# Fitting a helical minibinder to AdhR

How does a small protein hold a surface where greasy and charged groups lie side by side? This site on the bacterial HTH-type transcriptional regulator AdhR mixes isoleucine, leucine and proline with acids and arginines. A binder must cover the nonpolar patches without stranding the charges.

Target sequence: MSNAPVRRLTVSEAAERSGLTIDTLRYYERIGLIDPVPRSASGQRLYGEPELERLELVNRLRGTGMSIQEMLDYAELVRSGPETMERRRAMLAEHRMRLCAEMDRLASTVGYLDRKIGVYDAHLGGAAASADPAAPPSAPPGRGAGEA

Starting binder, 64 residues: PSLAAAKRRARRIHQRIRRLVRDAEEAGELKSPEFQRKNERLARRRERAWERVREARRNASSSS

Co-folded model of the target and the binder:
Amino acid sequence: MSNAPVRRLTVSEAAERSGLTIDTLRYYERIGLIDPVPRSASGQRLYGEPELERLELVNRLRGTGMSIQEMLDYAELVRSGPETMERRRAMLAEHRMRLCAEMDRLASTVGYLDRKIGVYDAHLGGAAASADPAAPPSAPPGRGAGEA
Amino acid sequence: PSLAAAKRRARRIHQRIRRLVRDAEEAGELKSPEFQRKNERLARRRERAWERVREARRNASSSS
Repeated sequence: MSNAPVRRLTVSEAAERSGLTIDTLRYYERIGLIDPVPRSASGQRLYGEPELERLELVNRLRGTGMSIQEMLDYAELVRSGPETMERRRAMLAEHRMRLCAEMDRLASTVGYLDRKIGVYDAHLGGAAASADPAAPPSAPPGRGAGEA
Repeated sequence: PSLAAAKRRARRIHQRIRRLVRDAEEAGELKSPEFQRKNERLARRRERAWERVREARRNASSSS
């Protein structure tokens, strides 16, 4: 994706850039997640920089689990003017905190998997493969069996 | 119509859309034909209101 300024995109170009369908872009406009997109003289929707900036925000927040209601609340605060700026910040900070917690959980799971894979690597590379690491633990051998 | 009046009208229509979407989501009806028809009607009203905001903004910048 180029960093050069893009003056205006058609709905097809905006969909391609964002990875969303045209139907999703129109839906976002209909339900109020983005403001109505200006039209050309021929009636074609044209996404300028303000529309694309809003679309990027919506795409990122929806893609990381912010609900439609939360997004609509945020959009309403933006339209209300600068006195809502602290509340807007708080909503984004709350979402960021949730994302950080999820990142920590994912990192913990990757660490667990690294250890588990390492056990299999040792098992597959070593001659001491007496038990499958995933198998349920067997009853310990009876002491009497070893003494007879 | 002043810029402030145009903005207030657009905001009122947006609030009606918010309520409509909230009610439909809670009922599991975001894909129902009834919701879609009502949402499209309000969305067209919002589009026209937003056009008036843009006009008022242009007129305010040129009338000083």

The binder presents two helices to the site. Each variant is compared with the parent, the best design so far, and edits always refer to binder residues. All structures and binding changes here are computed, not measured in the lab.

## 1. H14T

His14, on the binder's first helix, rests against the target's Gly32. Is the H14T variant predicted to bind more strongly?

Result: Yes, it appears to, and it becomes the parent. Thr14 only grazes the target's Arg79, and binder Arg18 stops packing on target Asp73. These contacts do not explain the gain.

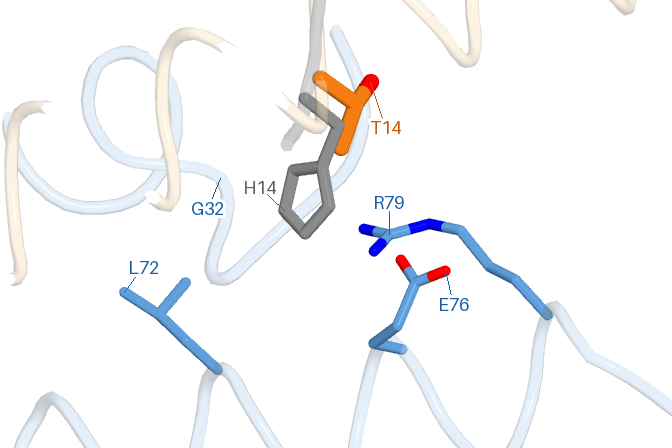
H14T near target Gly32, Leu72, Glu76 and Arg79, with the old side chain gray, the new one orange and target residues blue. Here and below, any dashes link polar atoms that lie close in one sampled model; the text follows the consensus of the predictions, so the two can differ.

## 2. R22K and A43R

Arg22 lies against the target's Gln69, and Ala43, on the second helix, against its Arg30. Should this pair of edits be avoided?

Result: Yes, predicted binding drops sharply, and the parent stays. No reliable bound structure emerges. Arg43 may crowd and repel the target's Arg30, but neither edit is isolated.

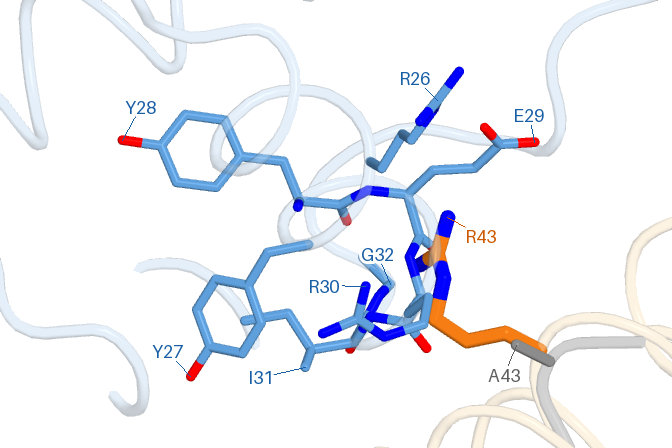
A43R overlaid on the parent's pose, near target Glu29, Arg30 and Ile31.

## 3. E26D

Glu26, on the first helix, has no consistent contact with the target. Does E26D help or hurt predicted binding?

Result: It hurts greatly and is set aside. The binder's placement becomes uncertain, which the contacts cannot explain.

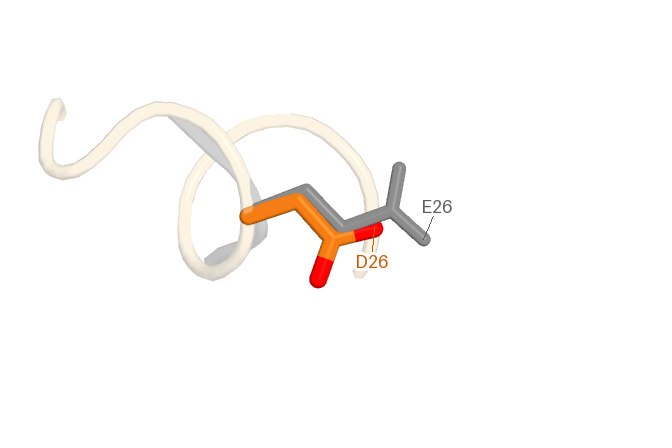
E26D overlaid on the parent's pose, with no target residue close enough to draw.

## 4. R22Y, E47D and R54E

Arg22 meets the target's Gln69. Glu47 touches its Pro36 and pairs with its Arg39, while Arg54 hydrogen-bonds to its Pro36 backbone and leans on Pro38. Do these edits reduce the predicted hold?

Result: Yes, severely, so none is kept. There is no dependable complex to inspect. Shortening the acid at 47 and reversing the charge at 54 could both disturb contact with the target's loop.

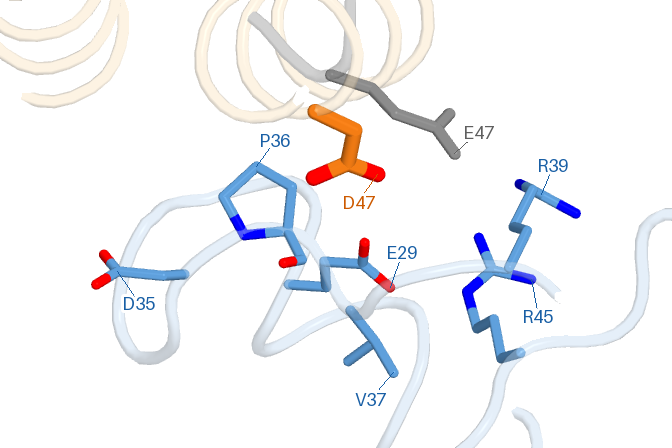
E47D overlaid on the parent's pose, near target Pro36, Arg39 and Arg45.

## 5. V21L

Val21 nestles against the target's Ile31 and Leu72. Is the V21L variant predicted to bind more strongly?

Result: No, it appears far weaker, and valine stays. The binder finds no convincing position. Leucine is also hydrophobic, so its longer shape probably overfills a snug space.

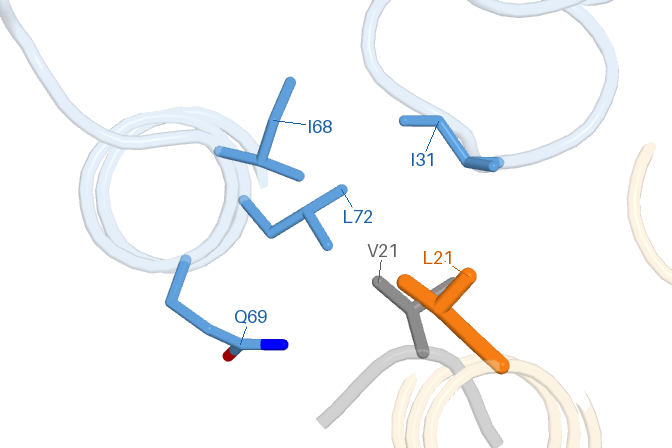
V21L beside target Ile31, Ile68, Gln69 and Leu72.

## 6. E25Y and E40G

Glu25 hydrogen-bonds to the target's Gln69, and Glu40 brushes its Arg30. Should this combination be avoided?

Result: Yes, modelled binding falls steeply, and the parent stands. The docking is unreliable. Tyrosine may disrupt the polar contact and glycine may loosen the second helix, but their effects are not separated here.

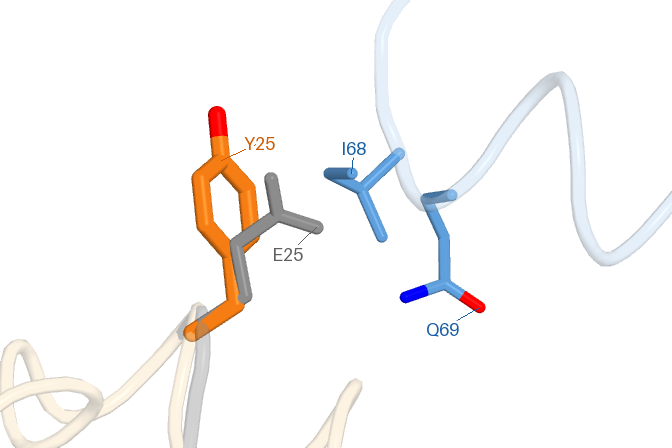
E25Y overlaid on the parent's pose, near target Ile68 and Gln69.

## 7. R54F

Arg54 contacts the target's loop at the Pro36 backbone and Pro38. Does R54F help or hurt in the prediction?

Result: It helps, giving a new parent. Phe54 gives up the hydrogen bond and covers target Val37 and Pro38, a nonpolar patch that plausibly suits a ring. Binder Arg11 gains a salt bridge to target Glu76, and binder Arg46 a hydrogen bond to the target's Glu29 backbone. Binder Arg46 and Glu47 stop packing on target Pro36.

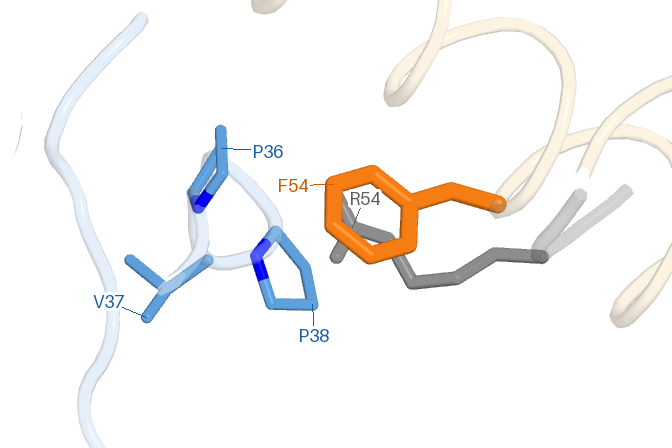
R54F beside target Pro36, Val37 and Pro38.

## 8. R18L, R22K and A43Y

Arg18 pairs with the target's Asp73 and lies against its Glu76. Arg22 touches its Gln69, and Ala43 its Arg30. Do these edits weaken the predicted hold?

Result: Yes, greatly, and all are discarded. No trustworthy arrangement is found. As in variant 2, a bulky residue replaces Ala43, so crowding is possible, though both variants also carry R22K.

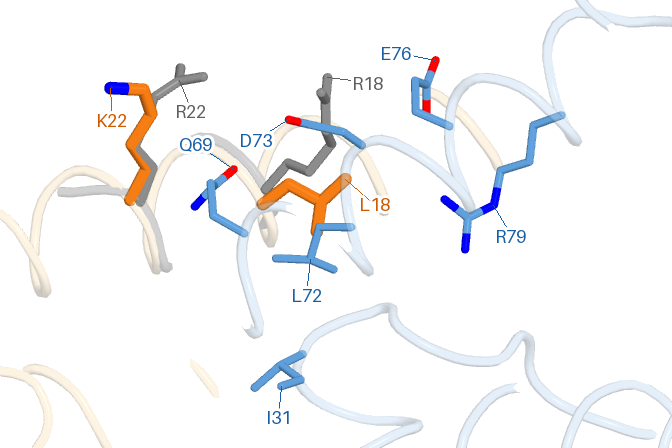
R18L and R22K overlaid on the parent's pose, near target Gln69, Leu72, Asp73 and Glu76.

## 9. E25Y

In this parent, Glu25 only skims the target's Ile68 and Gln69. Is E25Y alone predicted to strengthen binding?

Result: No, binding appears much weaker, and glutamate stays. The complex is poorly defined. Even a light contact can matter, perhaps because this spot suits a flexible acid better than a bulky ring.

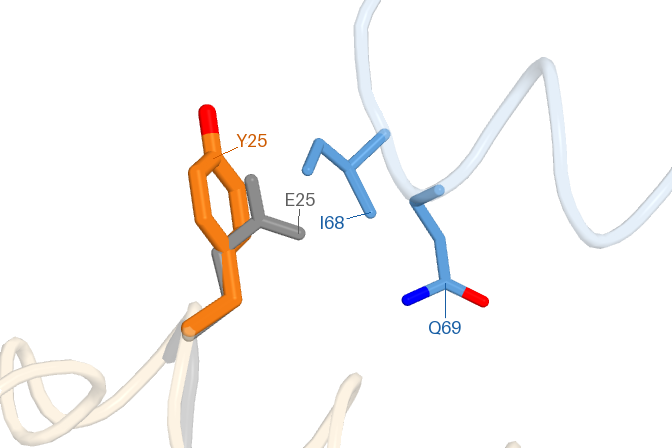
E25Y overlaid on the parent's pose, beside target Ile68 and Gln69.

## 10. E25R, E40V and F54R

Glu25 lightly touches the target's Ile68 and Gln69, Glu40 grazes its Arg30, and Phe54 covers its Val37 and Pro38. Should this set be avoided?

Result: Yes, predicted binding plunges, and the parent is retained. No clear binding mode remains. Reversing the charge at 25 and removing the ring at 54 are both plausible causes.

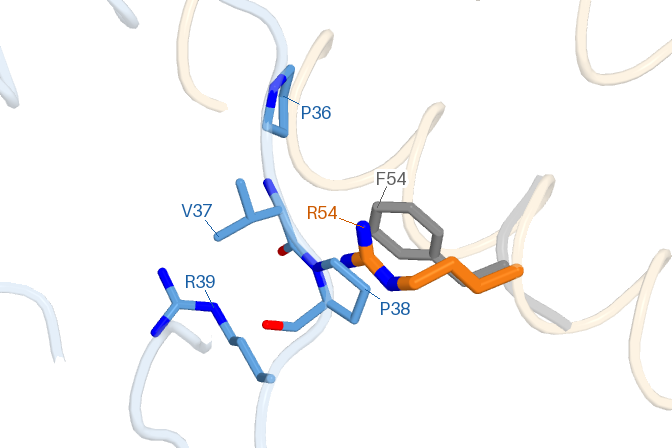
F54R overlaid on the parent's pose, near target Pro36, Val37, Pro38 and Arg39.

## 11. T14W, R22K and E51D

Thr14 now rests on the target's Arg79, Arg22 meets its Gln69, and Glu51 brushes its Arg39. Do these edits help or hurt modelled binding?

Result: They help, and all carry forward. Trp14 hydrogen-bonds to the target's Gly32 backbone and spreads over Gly32, Leu72, Ala75, Glu76 and Arg79. Lys22 keeps touching target Gln69, bonds to it through its own backbone, and pairs with target Asp73. Asp51 has no lasting contact, while binder Glu25 now packs on target Ile68 and bonds to its backbone. The broad indole and the new charge pair look useful, but no edit can take sole credit.

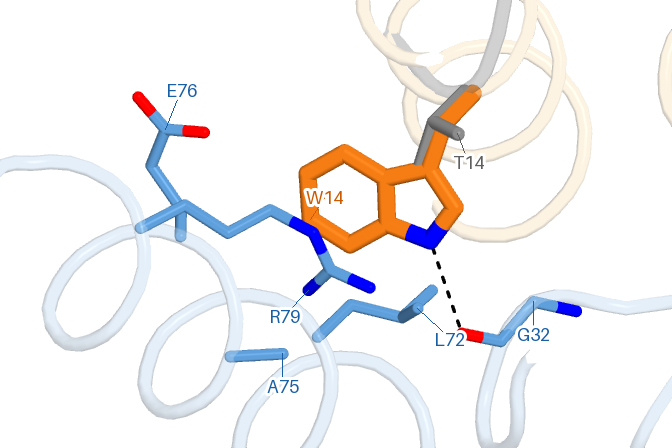
T14W among target Gly32, Leu72, Ala75, Glu76 and Arg79.

## 12. R18V and E26D

Arg18 lies on the target's Leu72 and Glu76 and pairs with its Asp73. Asp would replace Glu26, which just reaches its Gln69. Do R18V and E26D reduce the predicted hold?

Result: No, the hold becomes firmer, and this is the new parent. Val18 keeps the packing without the salt bridge, and Asp26 still skims target Gln69. Binder Lys22 gains contact with target Leu72 and a salt bridge to Glu76, perhaps using room that arginine vacates. Binder Arg11 and Gln15 lose their bonds to target Glu76, and Trp14 leaves target Leu72. E26D fared badly alone in variant 3, so its effect may depend on context.

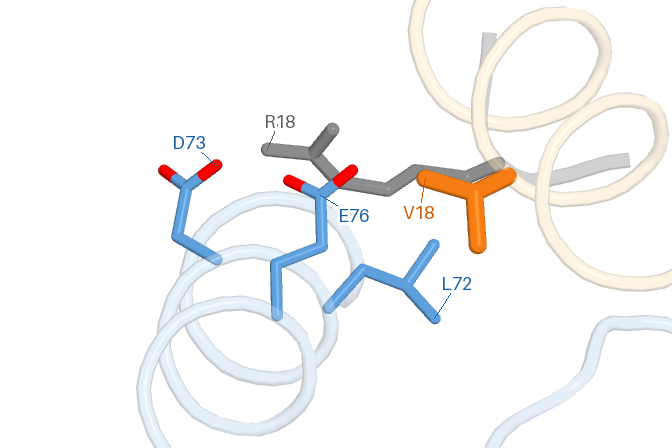
R18V beside target Leu72, Asp73 and Glu76.

## 13. V18Q and E25V

Val18 sits on the target's Leu72 and Glu76. Glu25 packs on its Ile68 and hydrogen-bonds to the backbone of Ile68 and Gln69. Is the V18Q, E25V variant predicted to bind more strongly?

Result: No, it appears far weaker and is dropped. Its position on the target is doubtful. Valine's side chain cannot make those hydrogen bonds, and glutamine brings polarity to a packing site; either could matter.

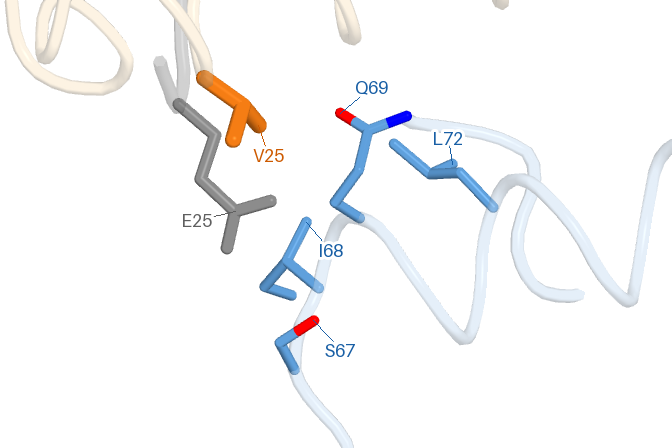
E25V near target Ser67, Ile68, Gln69 and Leu72.

## 14. E25K

Glu25 bonds to the target's backbone at Ile68 and Gln69. Should E25K be avoided?

Result: Yes, predicted binding drops steeply, so Glu25 remains. No credible complex forms. Glutamate probably accepts hydrogen bonds from backbone NH groups, which lysine cannot do. Tyrosine, arginine and valine also lack its carboxylate.

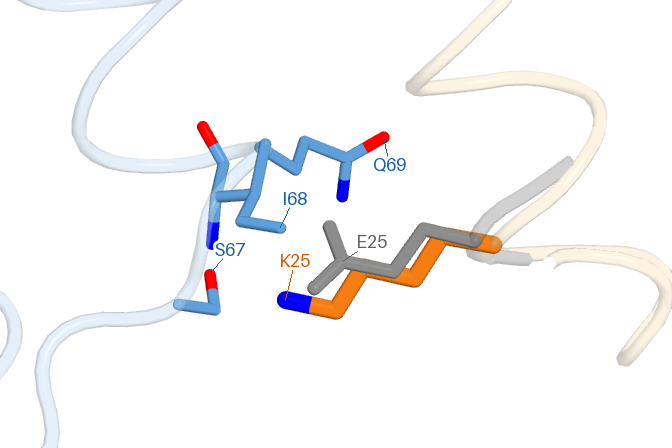
E25K overlaid on the parent's pose, near target Ser67, Ile68 and Gln69.

## 15. F54R

Phe54 lies over the target's Val37 and Pro38. Does restoring arginine help or hurt predicted binding?

Result: It hurts badly, and phenylalanine stays. The bound arrangement becomes uncertain. Together with variant 7, this suggests that the patch prefers a nonpolar ring to a charged chain.

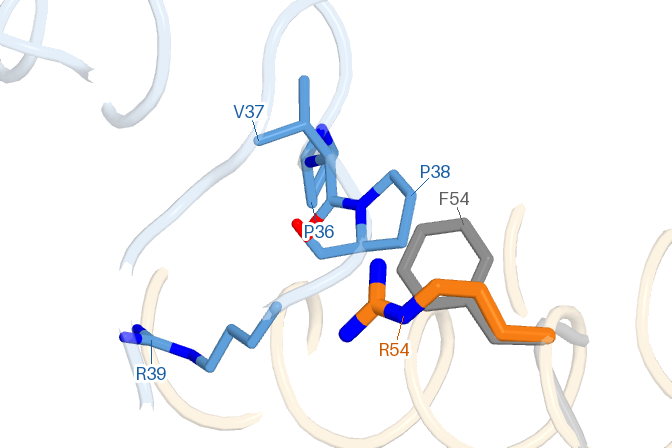
F54R overlaid on the parent's pose, beside target Pro36, Val37, Pro38 and Arg39.

## 16. E40D

Glu40 makes only glancing contact with the target's Arg30. Does E40D reduce the predicted hold?

Result: No, the hold is about the same, and the parent is kept. Asp40 forms a salt bridge with target Arg30. Water may compete for this pairing, leaving little net gain.

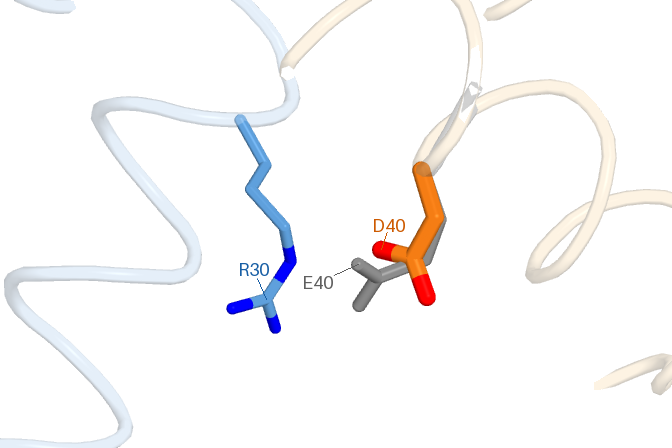
E40D beside target Arg30.

## 17. F35I

Phe35, on the second helix, just touches the target's Ile31. Is the F35I variant predicted to bind more strongly?

Result: No, it appears weaker and is not kept. Ile35 makes no consistent target contact, and binder Glu25 loses its packing and hydrogen bond with target Ile68. The ring may help position the neighboring helix.

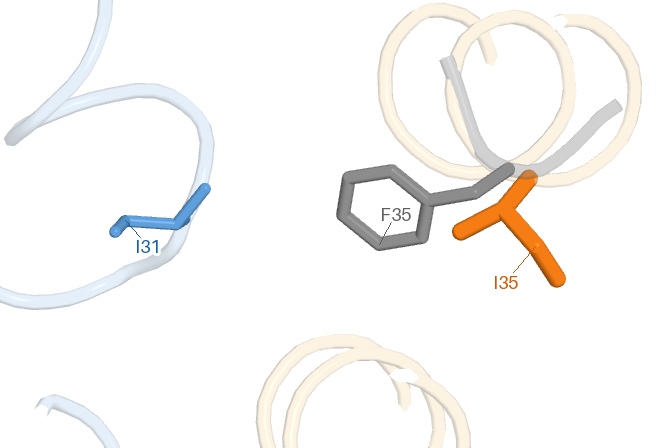
F35I near target Ile31.

## 18. D26S and W50Y

Asp26 grazes the target's Gln69, and Trp50 rests on its Asp35 and Pro36. Should these edits be avoided?

Result: Not necessarily; they are predicted to be roughly neutral, and the parent stays. Ser26 and Tyr50 keep the same contacts, suggesting that either ring can cover the proline.

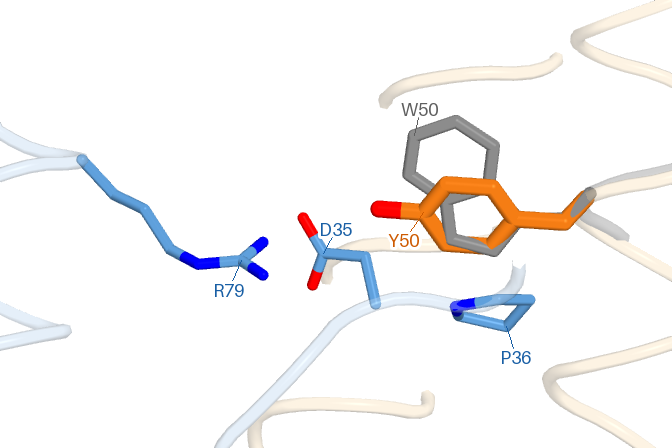
W50Y near target Asp35, Pro36 and Arg79.

## What does AdhR want from a binder?

The best design is variant 12, which carries H14W, R18V, R22K, E26D, E51D and R54F relative to the start. It is predicted to bind far better than the starting binder, with a confidently modelled interface.

Final sequence: PSLAAAKRRARRIWQRIVRLVKDAEDAGELKSPEFQRKNERLARRRERAWDRVFEARRNASSSS

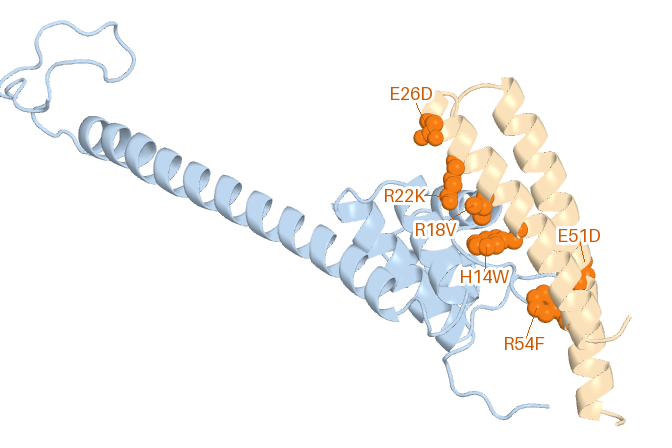
The final complex, with the target pale blue, the binder pale orange and side chains that differ from the start as orange spheres.

On the first helix, the predictions favor a broad ring at 14, between the target's Gly32 and Arg79, and compact hydrophobic residues at 17, 18 and 21, covering its Ile31 and Leu72. Lys22 answers the target's Asp73 and Glu76, and Glu25 bonds to its backbone at Ile68 and Gln69. The choices at 14, 18 and 22 arrived in combinations, so their separate worth is uncertain.

On the second helix, they favor phenylalanine at 54 over the target's Val37 and Pro38, an aromatic at 50 over its Pro36, and retaining Phe35. Binder Asn39 and Ala43 meet target Arg30, and binder Arg46 pairs with target Asp35, though none is tested alone. Either acid serves at 40.

The predictions argue against leucine at 21, replacing Glu25, returning arginine to 54 and, less certainly, adding bulk at 43.